The target is a GTP-binding protein from Paraburkholderia.

Target sequence: MRASSKLLMGGATASRVAHPDIDSFCLTYSQALPMQAFETALTVLLGYHGERIPRVKGIGNFIGESRPVVFHGVQQLLHEPLRLEAWPDDDHTTRLVFIVQGLARSVIEETITHFLREAGVEATASC

Starting nanobody, numbered sequentially along the chain: DVQLQASGGGSVQAGGSLRLSCVASQNIDSFMFMGWYRQVPGSQRERVALIFPGGTEYAGSVEGRFTISRDNAKNSIYLQMNNLKPEDSAVYYCRAFPDSSYWGQGTQVTVSS

In silico complex, binder last:
Amino acid sequence: MRASSKLLMGGATASRVAHPDIDSFCLTYSQALPMQAFETALTVLLGYHGERIPRVKGIGNFIGESRPVVFHGVQQLLHEPLRLEAWPDDDHTTRLVFIVQGLARSVIEETITHFLREAGVEATASC
Amino acid sequence: DVQLQASGGGSVQAGGSLRLSCVASQNIDSFMFMGWYRQVPGSQRERVALIFPGGTEYAGSVEGRFTISRDNAKNSIYLQMNNLKPEDSAVYYCRAFPDSSYWGQGTQVTVSS
């Protein structure tokens, strides 16, 4: 039993009623990424798995862009990216936080890897 | 493994139209996305169109001229190619994801000036 389900359901801690497991995890990428490929990956993920991905947000380090780019997905839609004037800290890695329901982390990772590879970038997530 | 069969290529004059079809061996609802790719001998394959539940995307060189669509009842996707140009000449392939890297035989499109 994932601990996230008891924290997110509210009410009874002893509930025997099964709800879809809710989980959160982060993905990080140490190298600069191709922005268009990355946006396509998120858009496809939210389009296909959006009911299982209630939220994603992150900050990205993209090839050809010196400023950090903030993005998030809500209700199966990836919102328009916003460029910040500066990085909020010394860590310039791309960082994503996903909230998911019954969806394996590997599905998300493999999809992102696919589109990055199409753009000529071999990058694997850590975290 | 998934089998994908592309067809509908041929020869047309510039300004003409063709419609490509791609039939999958399994229900296409199981794919996260499907796409059309093309390759000229000696070059890398390039993606020209992508379709997924949330929408479509096109390469800039074909935007406004090509339209990808799907028909779940026939387990098929299509590529309607209008206002064809000689630079659109290539072998066209369809592909599906996840877990499919099968390219199929492709279908030749030749556009004469």
């Amino acid at each position: 039993m994932r601990a996230s389900s008891k924290l997110l359901m509210g009410g009874a801690t002893a509930s025997r009623v099964a709800h879809p497991d809710i989980d959160s995890f982060c993905l990080t990428y140490s190298q600069a990424l191709p922005m268009q490929a990355f946006e396509t990956a998120l858009t496809v993920l939210l389009g296909y798995h959006g009911e299982r991905i209630p939220r994603v947000k992150g900050i990205g380090n993209f090839i050809g862009e010196s400023r950090p780019v903030v993005f998030h997905g809500v209700q199966q839609l990836l919102h328009e990216p916003l460029r910040l004037e500066a990085w909020p800290d010394d860590d310039h890695t791309t960082r994503l936080v996903f909230i998911v329901q019954g969806l394996a982390r590997s599905v998300i990772e493999e999809t992102i890897t696919h589109f990055l590879r199409e753009a000529g970038v071999e990058a694997t997530a850590s975290c | 493994d998934v089998q994908l069969q592309a067809s509908g290529g041929g020869s047309v004059q510039a300004g003409g139209s063709l419609r490509l079809s791609c039939v999958a061996s399994q229900n296409i609802d199981s794919f996260m996305f499907m796409g059309w790719y093309r390759q000229v001998p000696g070059s890398q394959r390039e993606r020209v169109a992508l379709i997924f539940p949330g929408g479509t995307e096109y390469a800039g060189s074909v935007e406004g001229r090509f339209t990808i669509s799907r028909d779940n009842a026939k387990n098929s996707i299509y590529l309607q190619m209008n206002n064809l140009k000689p630079e659109d000449s290539a072998v066209y392939y369809c592909r599906a994801f996840p877990d499919s890297s099968y390219w199929g035989q492709g279908t030749q499109v030749t556009v004469s000036s």

Every structure and outcome here is computed, not measured.

Phe52Met/Arg95Lys appears highly detrimental to predicted binding. The binder's Phe52, in CDR2, lies against target Thr43 and Val44, while its Arg95, in CDR3, only grazes target His114. Methionine keeps a hydrophobic side chain and lysine keeps the charge, yet the mutant has no reliable placement on the target. The contacts don't say why, and the starting design remains the parent.

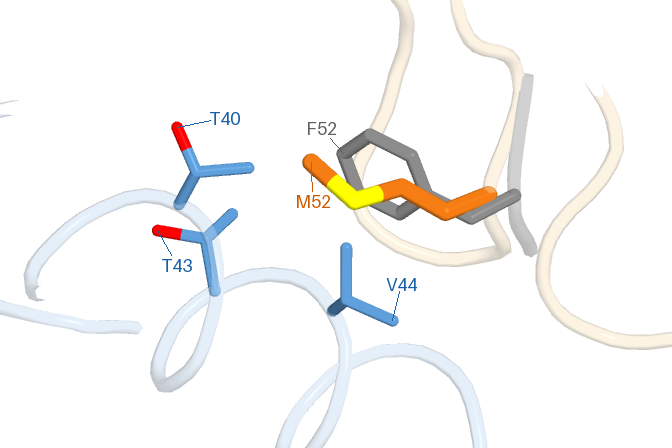
Phe52Met on the parent's pose near target Thr40, Thr43 and Val44, with the old side chain gray, the new one orange and the target's residues blue. Here and below, any dashes link polar atoms that lie close in one sampled model; some don't hold up in repeat predictions, and the text doesn't count them.

For Phe52Tyr/Phe97Tyr, the predicted hold on the target is far looser. The binder's Phe97, in CDR3, rests on target Thr111 and His114. Each replacement adds just a hydroxyl, but no convincing complex forms. Burying a polar group against target Val44 could be costly for residue 52, though this pair can't establish that.

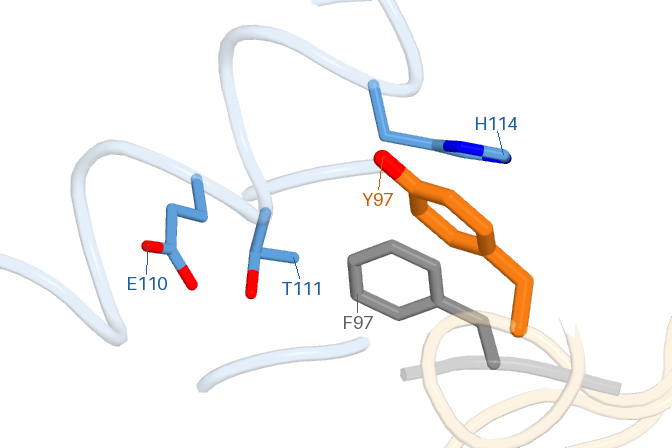
Phe97Tyr on the parent's pose, beside target Glu110, Thr111 and His114.

Swap in Gly54Asn/Phe97Tyr and we get a stronger predicted binder. In CDR2, Gly54 has no lasting contact, whereas Asn54 hydrogen-bonds to target Gln76 and the backbone of target Gly47. Tyr97 keeps the ring's packing and adds a hydrogen bond to the backbone of target Glu110. Either may help, and since tyrosine is tolerated at 97, suspicion for the previous loss shifts toward Tyr52. This mutant becomes the parent.

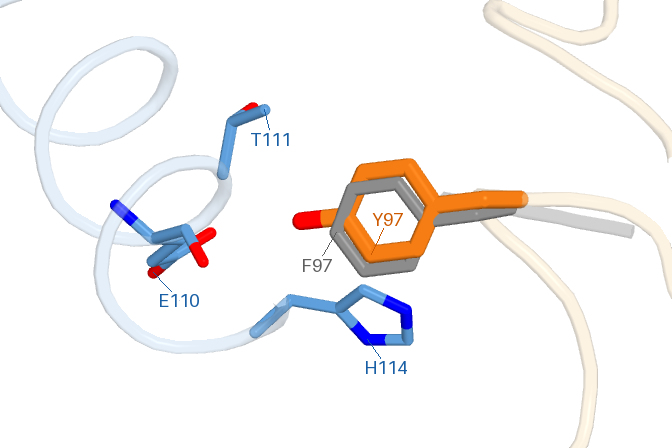
Phe97Tyr with target Glu110, Thr111 and His114.

The model says Phe33Tyr/Glu57Thr strengthens the interface. The binder's Phe33, in CDR1, sits against target Val44, His114 and Phe115. Tyrosine preserves all that and adds hydrogen bonds to His114 and Glu118, plausibly suiting a hydrophobic patch with a polar rim. In CDR2, the shorter Thr57 gives up glutamate's hydrogen bond and packing with target Thr40.

Elsewhere, the binder's Met32, Arg47 and Phe52 pick up target His49, Thr40 and Gly47, respectively, while Tyr97 loses Glu110 and Thr111. We carry both replacements forward.

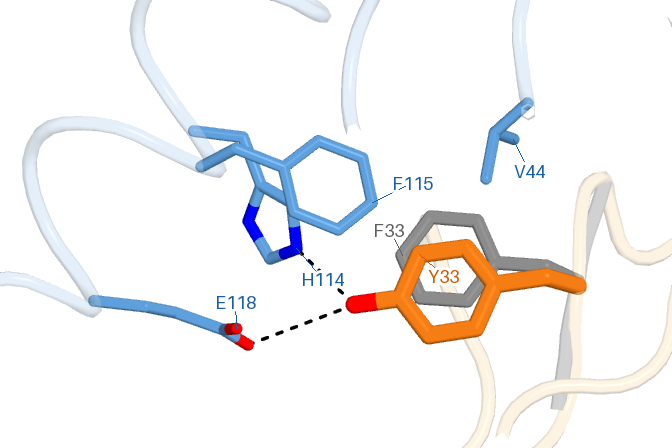
Phe33Tyr among target Val44, His114, Phe115 and Glu118, with the old binder laid onto the new pose.

My read on the prediction for Tyr33Thr/Thr56Leu is probably a large loss in affinity. The model can no longer settle on a complex. The binder's Thr56, in CDR2, has no regular partner to lose, so I suspect position 33: threonine has a hydroxyl, but neither tyrosine's reach nor its broad packing face.

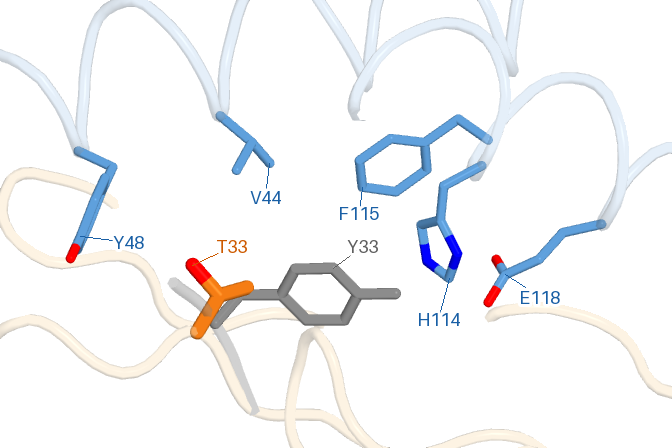
Tyr33Thr on the parent's pose, near target Val44, His114, Phe115 and Glu118.

With Tyr33Asp/Gly55Ser, the binder is predicted to fall far short of the parent. Again there is no trustworthy pose. Aspartate removes the ring and would put a negative charge near target Phe115 and Glu118, likely a poor match for both. Gly55 has no stable contact, though replacing it could restrict the binder's CDR2 backbone.

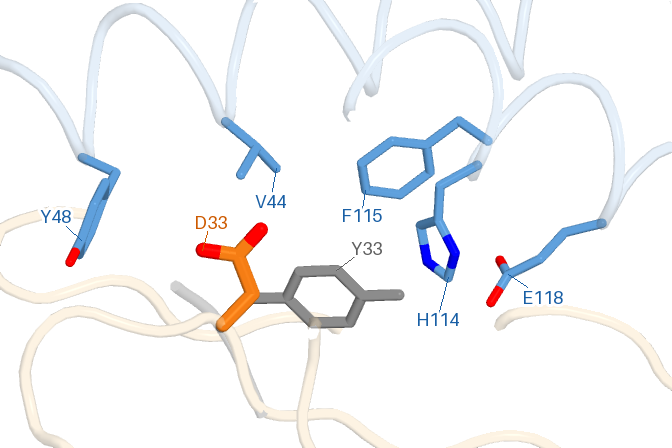
Tyr33Asp on the parent's pose, near target Val44, His114, Phe115 and Glu118.

Tyr33Asn/Tyr97Gly looks very damaging to modelled binding. Both of these binder tyrosines lean on target His114, and without them no credible arrangement emerges. Asparagine can hydrogen-bond but covers little surface, and glycine has no side chain, so lost packing is a reasonable explanation.

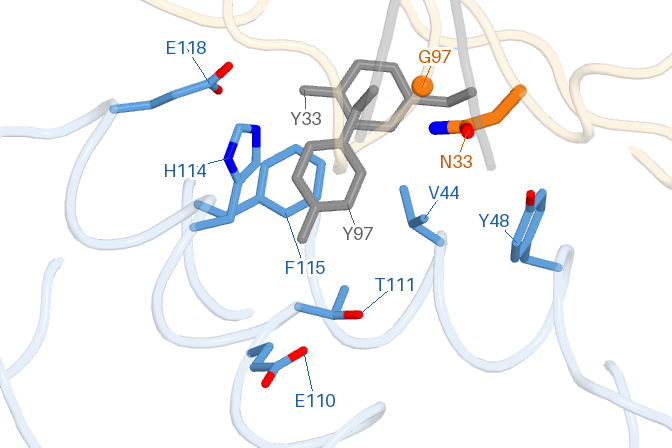
Tyr33Asn/Tyr97Gly with target Val44, Thr111, His114, Phe115 and Glu118.

Next is Tyr58Leu/Tyr97Pro, and the computed grip is much looser. The binder's Tyr58, in CDR2, makes no persistent contact, while Tyr97 covers target His114. The mutant's placement is uncertain. Proline removes the aromatic face and may bend CDR3, but Leu58 could also disturb the nanobody itself.

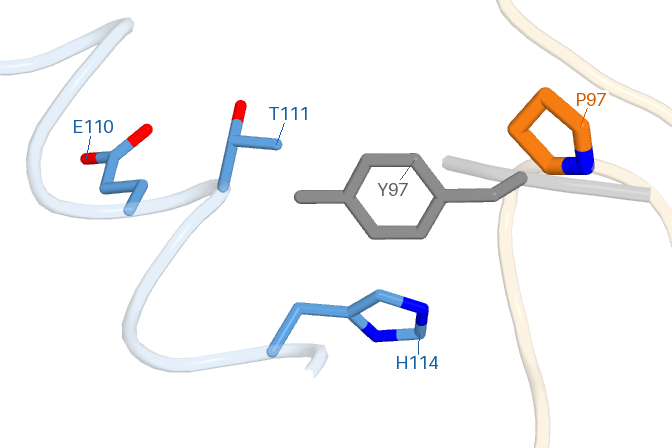
Tyr97Pro on the parent's pose, beside target Glu110, Thr111 and His114.

Put in Met32Ile/Leu50Trp and the binder ends up much weaker in the prediction. Its Met32, in CDR1, spans target Val44, Tyr48, His49 and Thr111, and its Leu50, in CDR2, meets target Phe115. Both positions stay hydrophobic, yet no dependable pose survives. Shape may be the trouble, since isoleucine branches near the backbone and tryptophan is far bulkier than leucine.

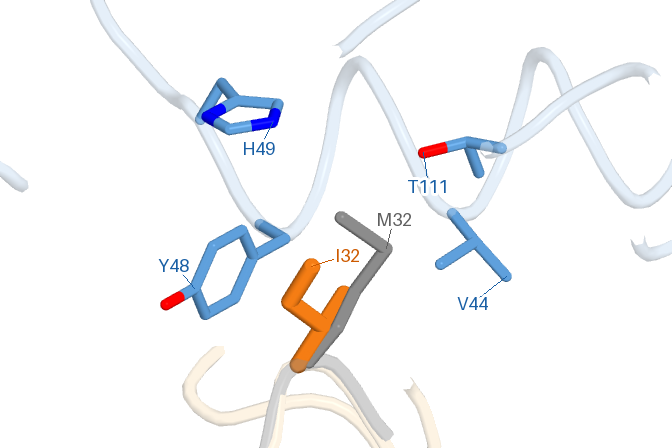
Met32Ile on the parent's pose, among target Val44, Tyr48, His49 and Thr111.

According to the model, Leu50Phe/Gly55Asn greatly weakens the interface. Here the binder docks, but in a shifted position. Phe50 meets target Thr40 and Val44 instead of Phe115, and Asn55 only brushes target Gly47 and Gln76. The binder's Phe52 gains target Tyr48, but Met32 loses Thr111, and Tyr33 loses both its packing and its hydrogen bond with His114. Together with the tryptophan mutant, this suggests limited room at position 50.

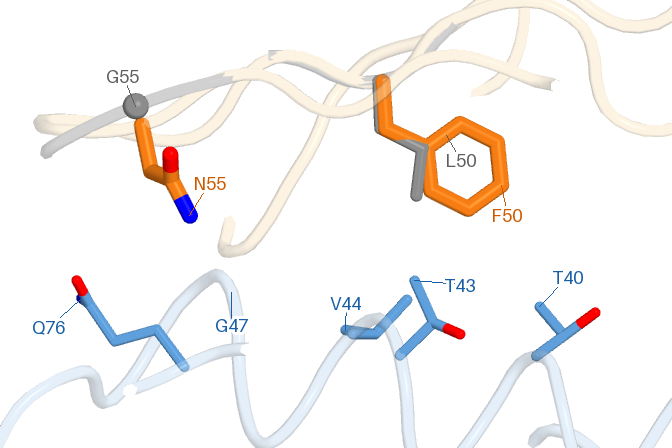
Leu50Phe/Gly55Asn near target Thr40, Val44, Gly47 and Gln76, with the old binder laid onto the new pose.

I read Phe52Met/Pro98Asn as a probable large gain in predicted affinity. In this parent, Phe52 touches target Val44 and Gly47; the flexible Met52 keeps both and adds Thr43, which the binder's Thr57 now reaches too. Position 98, in CDR3, has no consistent contact before or after, so any effect is presumably through the loop's shape.

There are losses as well: Met32 leaves target His49, and target Glu118 loses its hydrogen bond from Tyr33 and its packing with the framework's Tyr37. Met52 also appeared in our first mutant, so its effect may depend on the surrounding residues, or the accompanying replacements may explain the difference. This is our new parent.

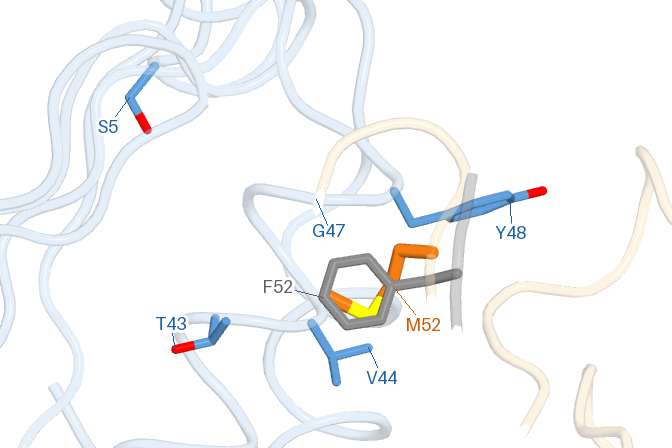
Phe52Met with target Thr43, Val44, Gly47 and Tyr48.

Phe31Leu/Gly55Gln is predicted to underperform the parent badly. The binder's residue 31, in CDR1, skims target Tyr48 either way, and Gln55 extends glycine's faint contact with target Gly47 to Thr43 and Gln76. Tyr37 even regains its packing on target Glu118, and Asn54 adds a hydrogen bond to the Gly47 backbone. The contacts don't explain this loss, though every mutant replacing Gly55 has suffered, hinting that the loop needs glycine's freedom.

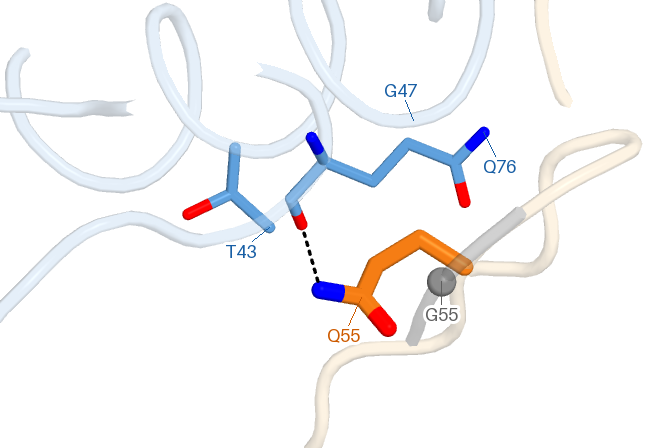
Gly55Gln beside target Thr43, Gly47 and Gln76.

Phe31Ile/Tyr33Trp appears strongly unfavorable for computed binding. Ile31 loses the faint touch on target Tyr48. Trp33 packs against target Val44 and Phe115, but abandons tyrosine's hydrogen bond and packing with His114, and the binder's Met32 loses Val44. The larger ring may displace its neighbor, so being aromatic may not be enough.

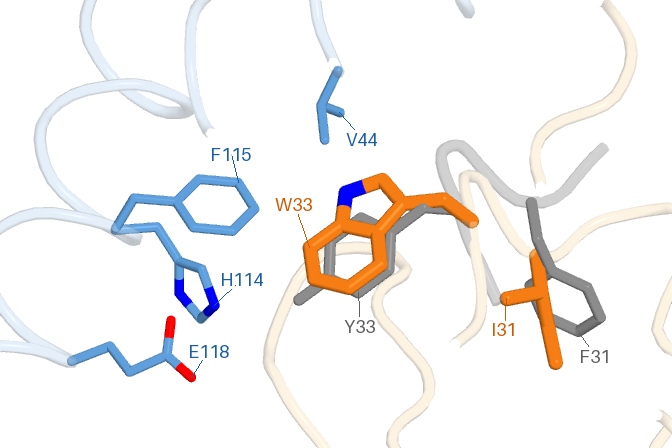
Phe31Ile/Tyr33Trp with target Val44, His114, Phe115 and Glu118.

With Tyr33Ile/Asn54Gln, expect a far looser hold. In the parent, Asn54 nestles against target Gly47 and Gln76, with a backbone-to-backbone hydrogen bond to Gly47. The mutant yields no well-defined complex. Glutamine's extra carbon may spoil that fit, and isoleucine lacks both the ring and the hydroxyl that Tyr33 offers target His114.

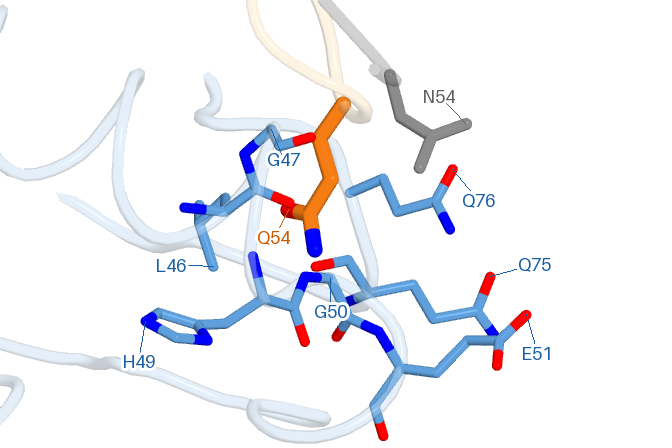
Asn54Gln on the parent's pose, near target Gly47, His49, Gln75 and Gln76.

Bring in Tyr33Pro/Tyr97His and the modelled binder is much weaker. No reliable docking remains. Histidine keeps a smaller, more polar ring at 97, but proline can't reproduce Tyr33's contacts with target His114 and Phe115, and it may distort the binder's backbone.

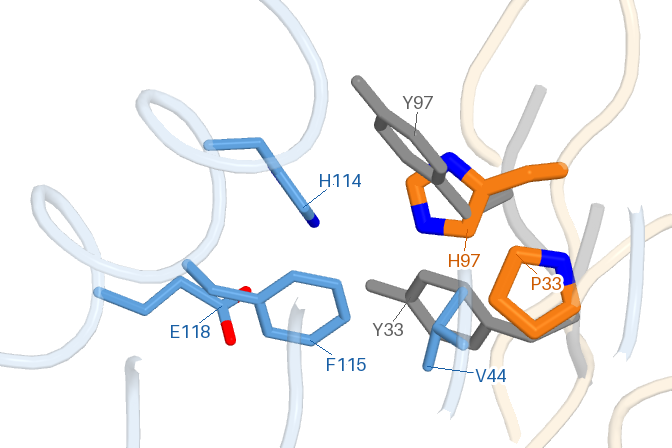
Tyr33Pro/Tyr97His on the parent's pose, near target Val44, His114, Phe115 and Glu118.

The model has Tyr33Arg/Tyr97Arg sharply weakening the interface. Target Glu118 offers a nearby negative charge, yet the binder finds no clear pose. Two flexible, charged chains are probably poor substitutes for the rings around target His114 and Phe115.

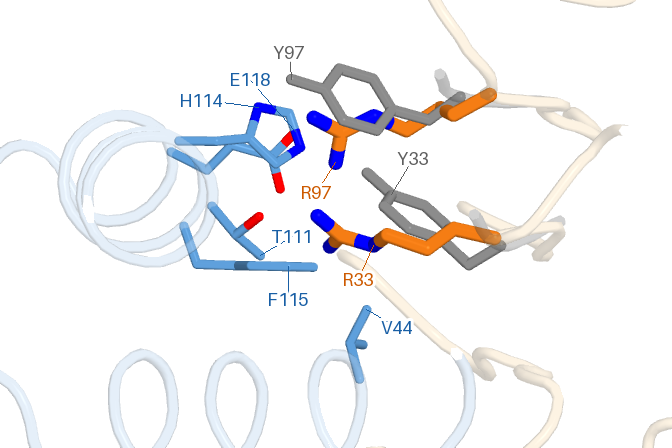
Tyr33Arg/Tyr97Arg on the parent's pose, near target Thr111, His114, Phe115 and Glu118.

The best design overall is therefore the Phe52Met/Pro98Asn mutant, carrying Phe33Tyr/Phe52Met/Gly54Asn/Glu57Thr/Phe97Tyr/Pro98Asn relative to the start. It is predicted to bind far better than the starting nanobody, with a confidently modelled interface.

Final sequence: DVQLQASGGGSVQAGGSLRLSCVASQNIDSFMYMGWYRQVPGSQRERVALIMPNGTTYAGSVEGRFTISRDNAKNSIYLQMNNLKPEDSAVYYCRAYNDSSYWGQGTQVTVSS

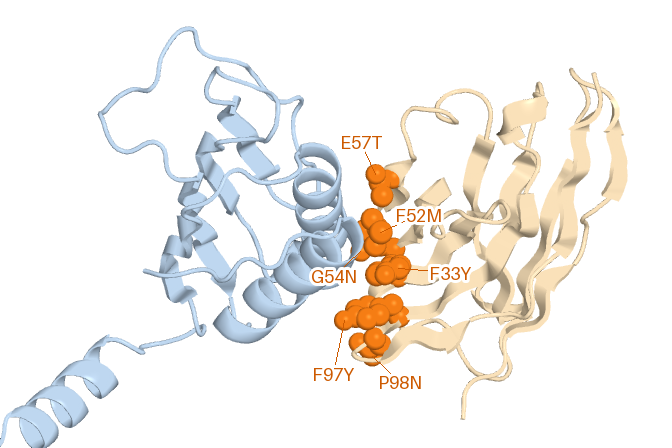
The whole final complex, with the target pale blue, the binder pale orange and side chains that differ from the start as orange spheres.

So what does this target want? Replacements came in pairs, so individual preferences are inferences. On the helical patch around target His114 and Phe115, the predictions favor a tyrosine at binder position 33 that both packs and hydrogen-bonds, a second aromatic ring at 97, and a modestly sized leucine at 50. Along target Thr43, Val44, Gly47 and Tyr48, they favor flexible methionines at binder positions 32 and 52, supported by Pro53 and Thr57.

At the edges, the favored design offers polar partners: Asn54 for target Gly47 and Gln76, the framework's Arg47 for target Thr40, and Tyr37 and Arg95 for target Glu118, through a hydrogen bond and a salt bridge, respectively. The predictions argue against small, charged or nonaromatic residues at binder position 33, tryptophan there, removing the ring at 97, and extra bulk at 50. They also favor leaving the binder's Phe31 and Gly55 alone, even though both barely reach the target.